# Tuning a minibinder against an Mrr domain protein

The target is a type IV restriction endonuclease Mrr domain-containing protein from Hyphomicrobiales.

Target sequence: MPQEVVRRWGLDARASFRLIGEQIDGSFEHRGTVYLIEAKWTNARTDAASLRSFQEKAGDGFEGTRGLFVSYSGFTVEGLHAFNAKRVILMDGMDVFHALWRRISLDEVIAAKFRRGTEERRPLIQVSELFPQ

Starting binder sequence: MKRLEYEMPVGRILVKVIIEEIDDKNMRVIVEFDGKRVERIFNSKLSIAGISKDIKEILKEVKEKDPENSKPIIIFLILGLPVLIEVFKQ

All structures and outcomes here are computed by a model, and none is measured in the lab.

## Variant 1: Ser47→Asn and Leu79→Lys

In the starting binder, our first parent sequence, loop residue Ser47 hydrogen-bonds to target Asn43, while Leu79 in helix 2 rests against target Val70 and Leu106. The double mutant is predicted to be a far worse binder.

The model cannot place it reliably, so its contacts are unknown. Burying a charged lysine among hydrophobic residues is the likelier problem, though neither mutation is tested alone.

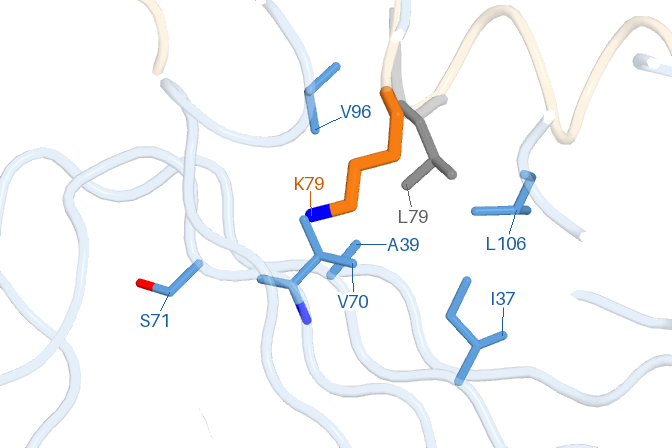
Leu79→Lys overlaid on the parent's pose near target Val70 and Leu106, with the old side chain gray, the new one orange and target residues blue. Only one of the repeated predictions is pictured each time, with dashes for its possible hydrogen bonds; the text counts only contacts that most of the models share.

## Variant 2: Glu7→Arg and Phe76→Arg

Binder Glu7, in strand 1, hydrogen-bonds through its backbone to target Arg103. Phe76, in helix 2, touches target Trp9 and Leu100. Given these mutations, the model expects greatly diminished binding.

The backbone bond survives, but Arg76 only grazes target Leu106, and binder Met8 and Val10 lose their contacts. Replacing an aromatic ring with a charge probably disrupts this hydrophobic cluster.

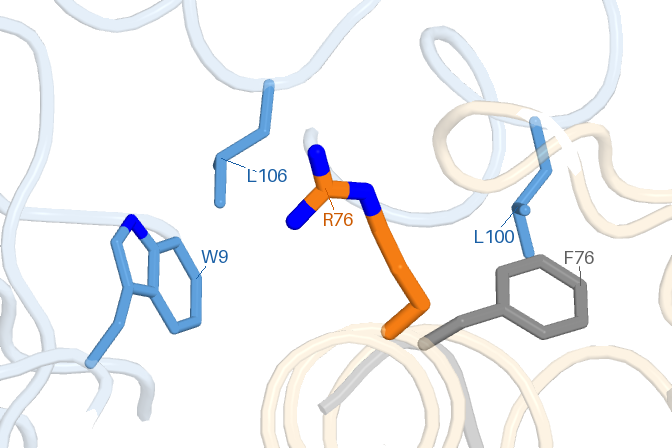
Phe76→Arg beside target Trp9, Leu100 and Leu106.

## Variant 3: Gly11→Arg and Phe76→Tyr

Binder Gly11 sits in a loop, just brushing target Val6, while Phe76 bridges target Trp9 and Leu100. The predicted verdict is strongly destabilizing for binding.

Arg11 bonds to the backbone of target Leu11. Tyr76 keeps target Trp9 but loses Leu100. The site may dislike even an added hydroxyl, although losing the flexible glycine could also matter.

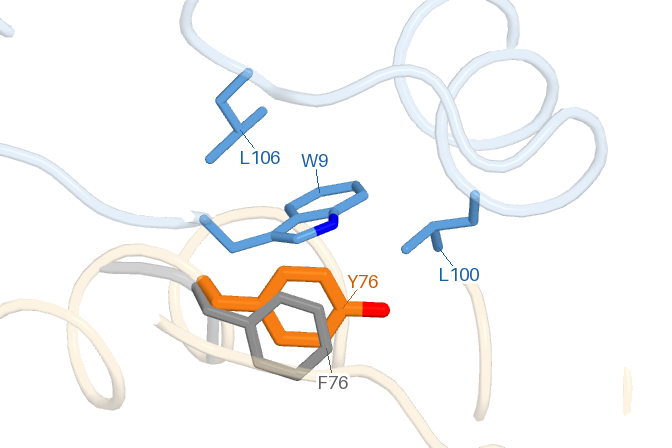
Phe76→Tyr beside target Trp9, Leu100 and Leu106.

## Variant 4: Ile75→Ala

Binder Ile75, in helix 2, lies against target Leu11 and Phe17. Introducing alanine lowers the predicted affinity.

Ala75 still touches both, but binder Val10 loses target Trp9 and binder Leu79 loses target Leu106. A larger side chain here probably fills space that supports the surrounding packing.

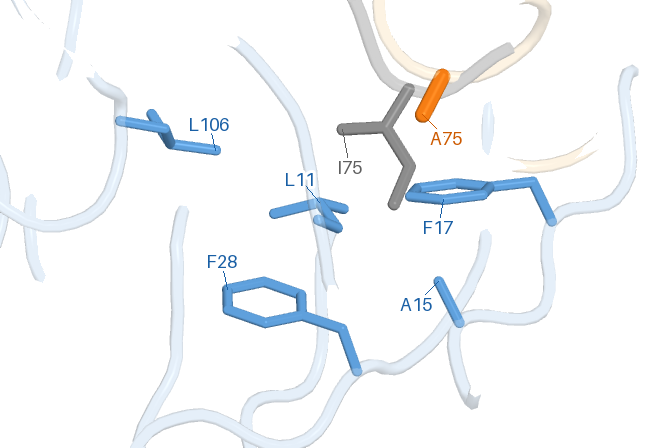
Ile75→Ala near target Leu11, Phe17 and Phe28.

## Variant 5: Ile48→Leu and Glu86→Tyr

Binder Ile48, in helix 1, touches target Trp41 and Tyr72, while Glu86 in helix 2 has no consistent partner. Modelled binding after these mutations is weaker.

Leu48 retains only Trp41, and Tyr86 finds no lasting contact. Isoleucine's branching may fit the aromatic pair better, but the two mutations' effects cannot be separated.

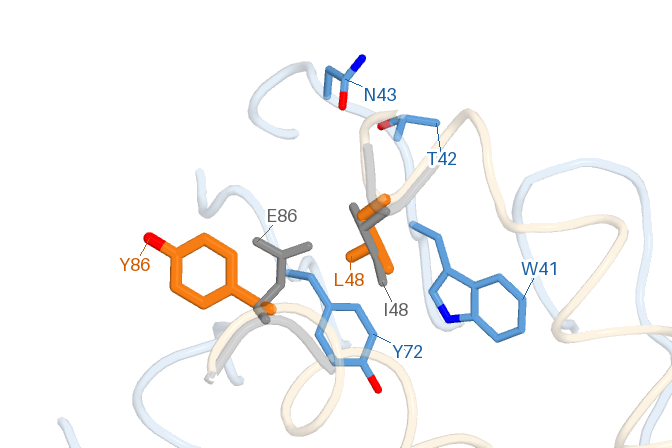
Ile48→Leu and Glu86→Tyr with target Trp41 and Tyr72.

## Variant 6: Glu86→Asp

This mutation shortens the binder's unengaged Glu86 while keeping its charge. The prediction is a roughly neutral change, and the parent sequence stays.

Asp86 touches target Tyr72 and hydrogen-bonds to it. That bond may merely replace ones both groups could make with water.

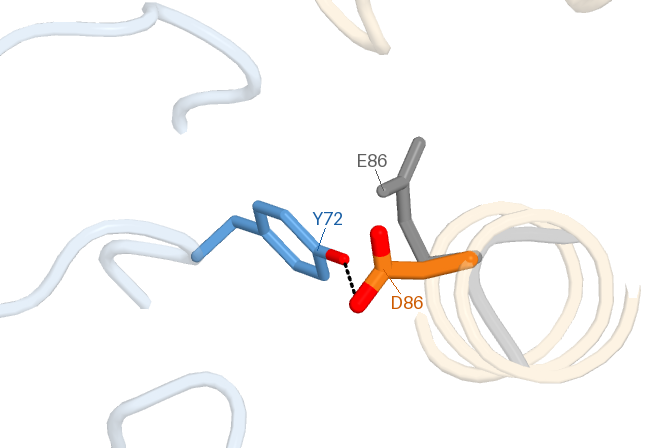
Glu86→Asp beside target Tyr72.

## Variant 7: Met8→Arg

Binder Met8, in strand 1, leans on target Trp9 and Arg103. Given arginine here, the model expects improved binding, and this becomes the parent sequence.

The arginine keeps both contacts and hydrogen-bonds to the target backbone at Arg7, Arg8, Ala99 and Ile104. Binder Pro9 also reaches target Arg8. Arginine's tip suits backbone carbonyls, and these bonds apparently outweigh the nearby positive charge of target Arg103.

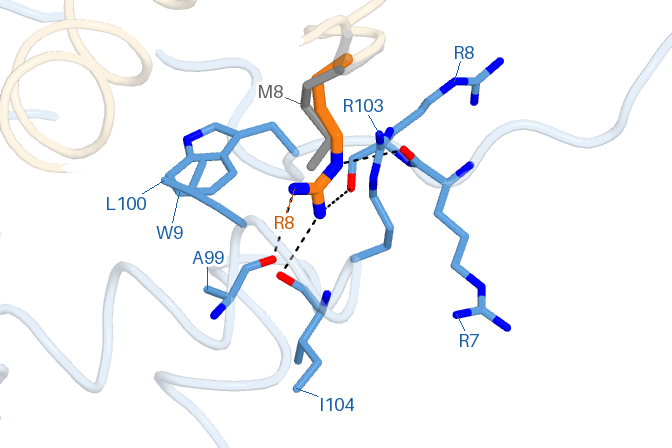
Met8→Arg among target Arg7, Arg8, Trp9, Ala99, Arg103 and Ile104.

## Variant 8: Ile75→Leu and Gly80→Ala

In the binder's helix 2, Ile75 now contacts target Phe17 and Phe28, while Gly80 scarcely reaches target Val96 and Leu100. The computed verdict is stabilizing for binding, so both mutations are carried forward.

Leu75 adds target Leu11, and Ala80 settles against target Leu100. Snugger packing at either position could help, as could alanine's greater preference for helices.

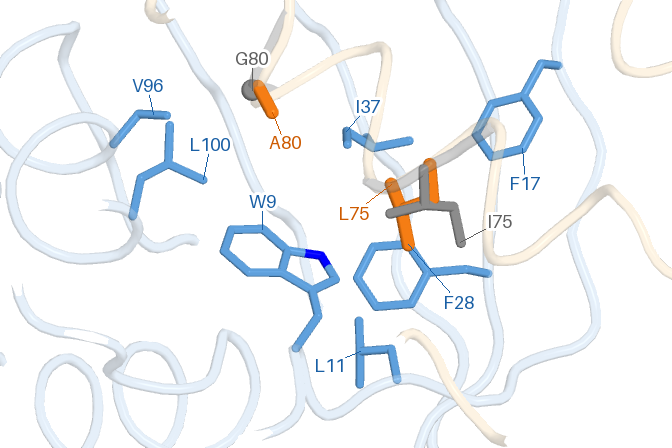
Ile75→Leu and Gly80→Ala with target Leu11, Phe17, Phe28 and Leu100.

## Variant 9: Leu79→Ile and Ala80→Glu

Binder Leu79 sits against target Trp9, Val70 and Leu106, and Ala80 against target Leu100. Introducing this pair sharply lowers the predicted affinity.

Ile79 trades Trp9 and Val70 for target Ile37 and Val96, while Glu80 stays beside Leu100. Binder Arg8 loses much of its backbone bonding, despite a new bond to target Arg103. A carboxylate in hydrophobic surroundings is a plausible cause, and isoleucine's shape may contribute.

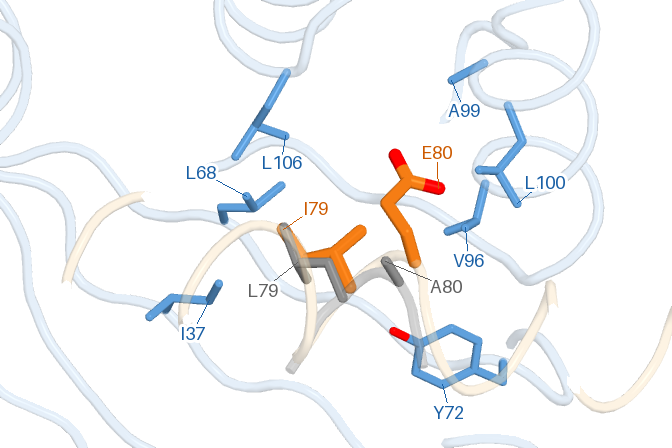
Leu79→Ile and Ala80→Glu near target Ile37, Val96, Leu100 and Leu106.

## Variant 10: Leu4→Lys and Tyr6→Leu

On the binder's strand 1, Leu4 skims target Trp101. Tyr6 touches target Leu100 and Arg103 and hydrogen-bonds to the Leu100 backbone. Binding after these mutations is predicted to be weaker.

Lys4 has no stable partner, and Leu6 contacts only Trp101. Binder Arg8 again loses much of its bonding network. Tyrosine's ring and hydroxyl may help hold this strand in position.

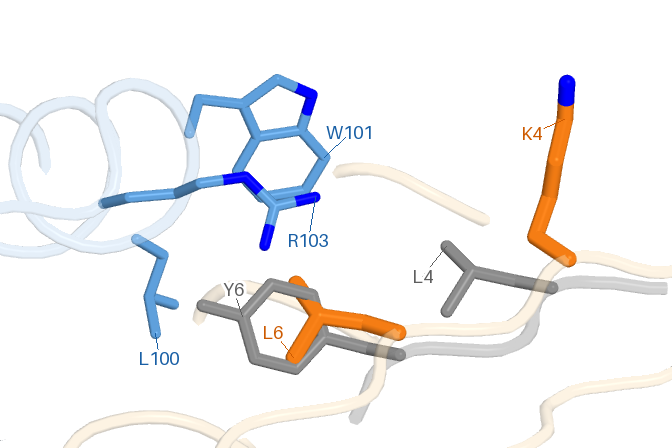
Leu4→Lys and Tyr6→Leu with target Leu100, Trp101 and Arg103.

## Variant 11: Lys71→Ser and Ile78→Ala

In helix 2, binder Lys71 bonds to the backbone of target Ala15. Ile78 touches target Phe17 and Ile24, and its backbone bonds to target Tyr72. The variant is predicted to be a better binder and becomes the parent sequence.

Ser71 preserves the Ala15 bond. Ala78 keeps Ile24, and its backbone now bonds to target Trp41. Elsewhere, binder Ile48, Leu59 and Pro72 gain target Asn43, Leu19 and Ala13, respectively. The smaller side chains may let both helices seat more closely.

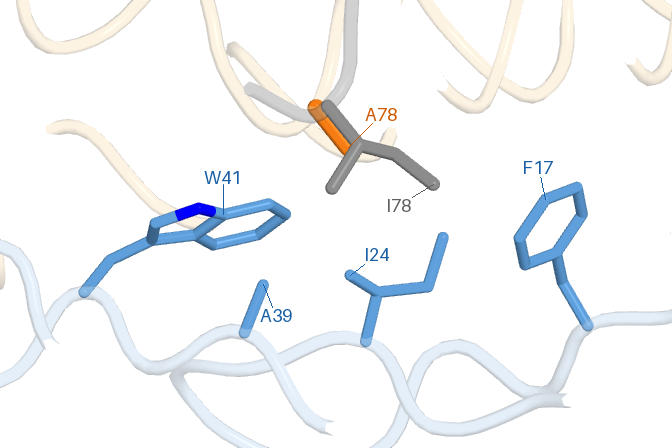
Ile78→Ala near target Phe17, Ile24 and Trp41.

## Variant 12: Ser52→Leu and Lys60→Arg

In helix 1, binder Ser52 meets target Glu22 and Trp41, and Lys60 meets target Leu19. Given these mutations, the model expects diminished binding.

Leu52 keeps the same partners, but Arg60 disengages, and binder Ser47 and Ile48 lose target Asn43. Extra bulk at position 52 may nudge the helix outward, though the lost Leu19 contact could matter too.

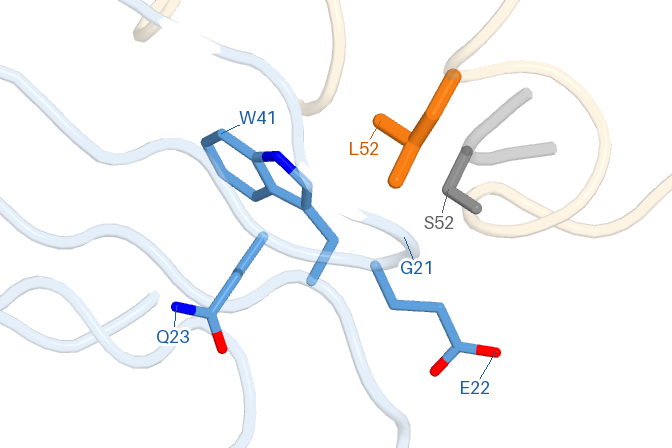
Ser52→Leu beside target Glu22 and Trp41.

## Variant 13: Leu75→Met

In the current parent sequence, binder Leu75 rests on target Phe28. The predicted verdict for methionine is about neutral, so leucine stays.

Met75 instead touches target Ala15, Phe17, Ile24 and Ile37. This patch seems to accept several sizeable hydrophobic shapes, and touching more residues need not bring a gain.

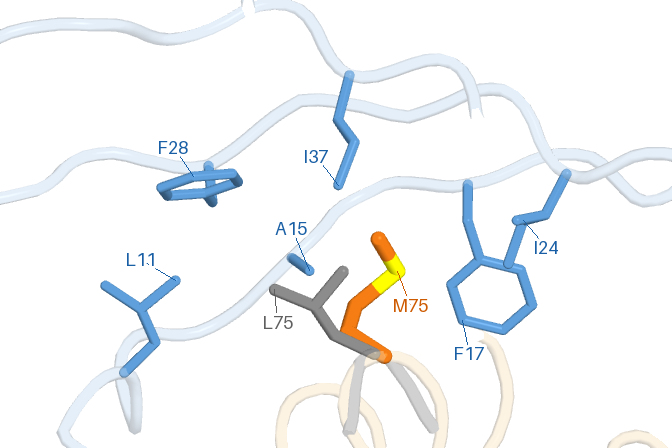
Leu75→Met among target Ala15, Phe17, Ile24, Phe28 and Ile37.

## Variant 14: Val10→Ile and Ala78→Leu

Binder Val10, in strand 1, lightly brushes target Trp9, Leu11 and Asp12. Ala78 touches target Ile24 and bonds through its backbone to target Trp41. Introducing the larger residues lowers the expected affinity.

Ile10 engages Trp9 and Leu78 reaches target Phe17, but the backbone bond reverts to target Tyr72, and helix 1 loses contacts. This echoes the earlier Ile78 arrangement, suggesting that position 78 is better kept small.

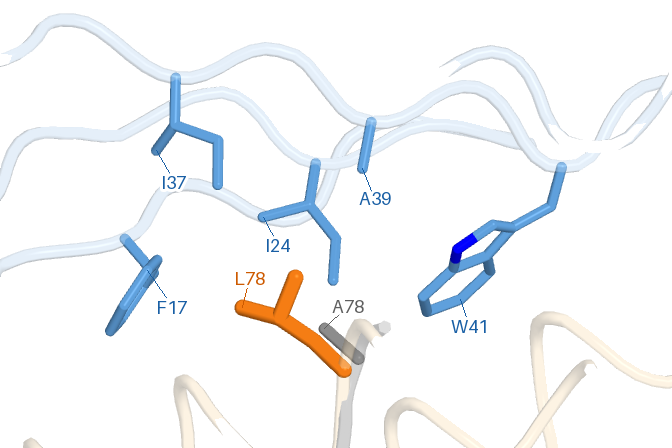
Ala78→Leu near target Phe17, Ile24 and Trp41.

## Variant 15: Pro82→Glu

Binder Pro82, in helix 2, nestles against target Trp41 and Tyr72. Computed binding after the mutation is much weaker.

Glu82 still touches both rings, but binder Ile48 loses target Asn43 and Tyr72, and binder Ala49 loses its backbone bond to Trp41. Proline's compact, nonpolar ring probably suits these aromatic faces much better than a flexible, charged chain.

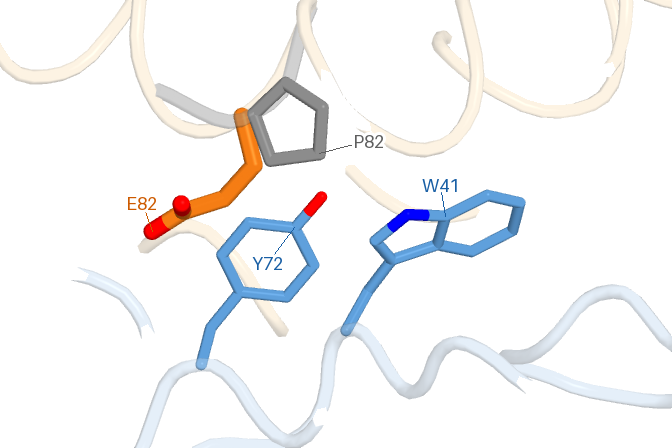
Pro82→Glu against target Trp41 and Tyr72.

## Variant 16: Ala49→Lys and Pro72→Met

Binder Ala49, in helix 1, touches target Thr42 and Asn43, and its backbone bonds to target Trp41 and Asn43. Pro72, in helix 2, contacts target Asp12 and Ala13. The model rates this as probably a worse binder.

Lys49 keeps the backbone bonds and trades Thr42 for target Glu22, while Met72 hardly reaches Ala13. Strand 1 also sheds contacts. Losing proline's fit is one possible cause, and lysine's bulk is another.

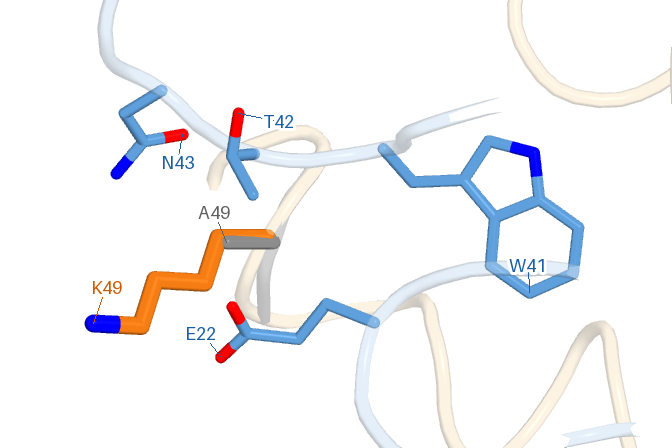
Ala49→Lys with target Glu22, Trp41, Thr42 and Asn43.

## Variant 17: Ala49→Ser

This mutation adds a hydroxyl to binder Ala49, next to target Thr42 and Asn43. Given serine, the model expects essentially unaltered binding, and the parent sequence is retained.

Ser49 keeps the backbone bonds and adds hydrogen bonds to target Glu22 and Asn43. As with Asp86, the cost of displacing water may cancel the benefit.

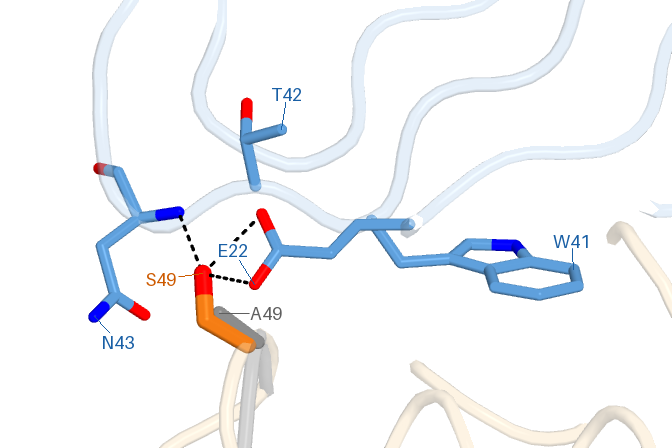
Ala49→Ser with target Glu22, Trp41, Thr42 and Asn43.

## What this target wants from a binder

The best design is variant 11, carrying Met8→Arg, Lys71→Ser, Ile75→Leu, Ile78→Ala and Gly80→Ala. Its interface is confidently modelled, and its predicted binding is far better than the starting binder's.

Final sequence: MKRLEYERPVGRILVKVIIEEIDDKNMRVIVEFDGKRVERIFNSKLSIAGISKDIKEILKEVKEKDPENSSPIILFLALALPVLIEVFKQ

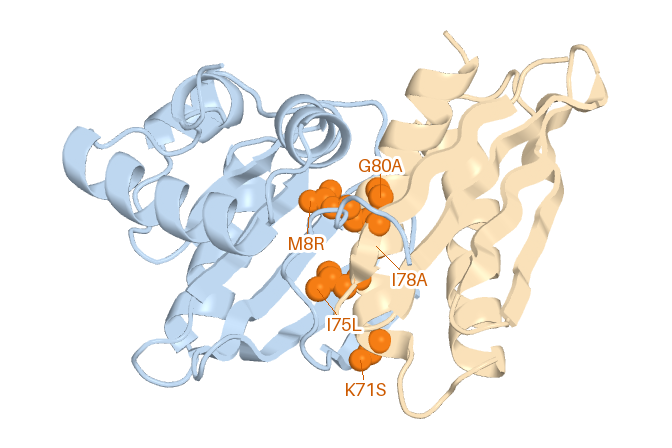
The final complex, with the target pale blue, the binder pale orange and side chains that differ from the start as orange spheres.

The predictions favor a largely hydrophobic face on the binder's helix 2. It pairs Phe76 with target Trp9 and Leu100, Leu79 with target Trp9 and Val70, and Pro82 with target Trp41 and Tyr72. Leucine or methionine suits position 75, while alanine appears to suit 78 and 80, judging from paired mutations. Binder Val83, Leu84 and Val87 cover the target helix around Phe97, Leu100 and Trp101, but remain untested.

On strand 1, the clearest predicted gain is binder Arg8 bonding to the target backbone, with Tyr6 probably supporting it. On helix 1, the model prefers keeping Ile48 against target Trp41 and Tyr72, and apparently small residues at 49 and 52.

The predictions disfavor variants that put charge at binder positions 76, 79, 80 or 82, shrink 75 to alanine, or add bulk at 78. Extra hydrogen bonds from positions 49 and 86 bring no clear predicted gain.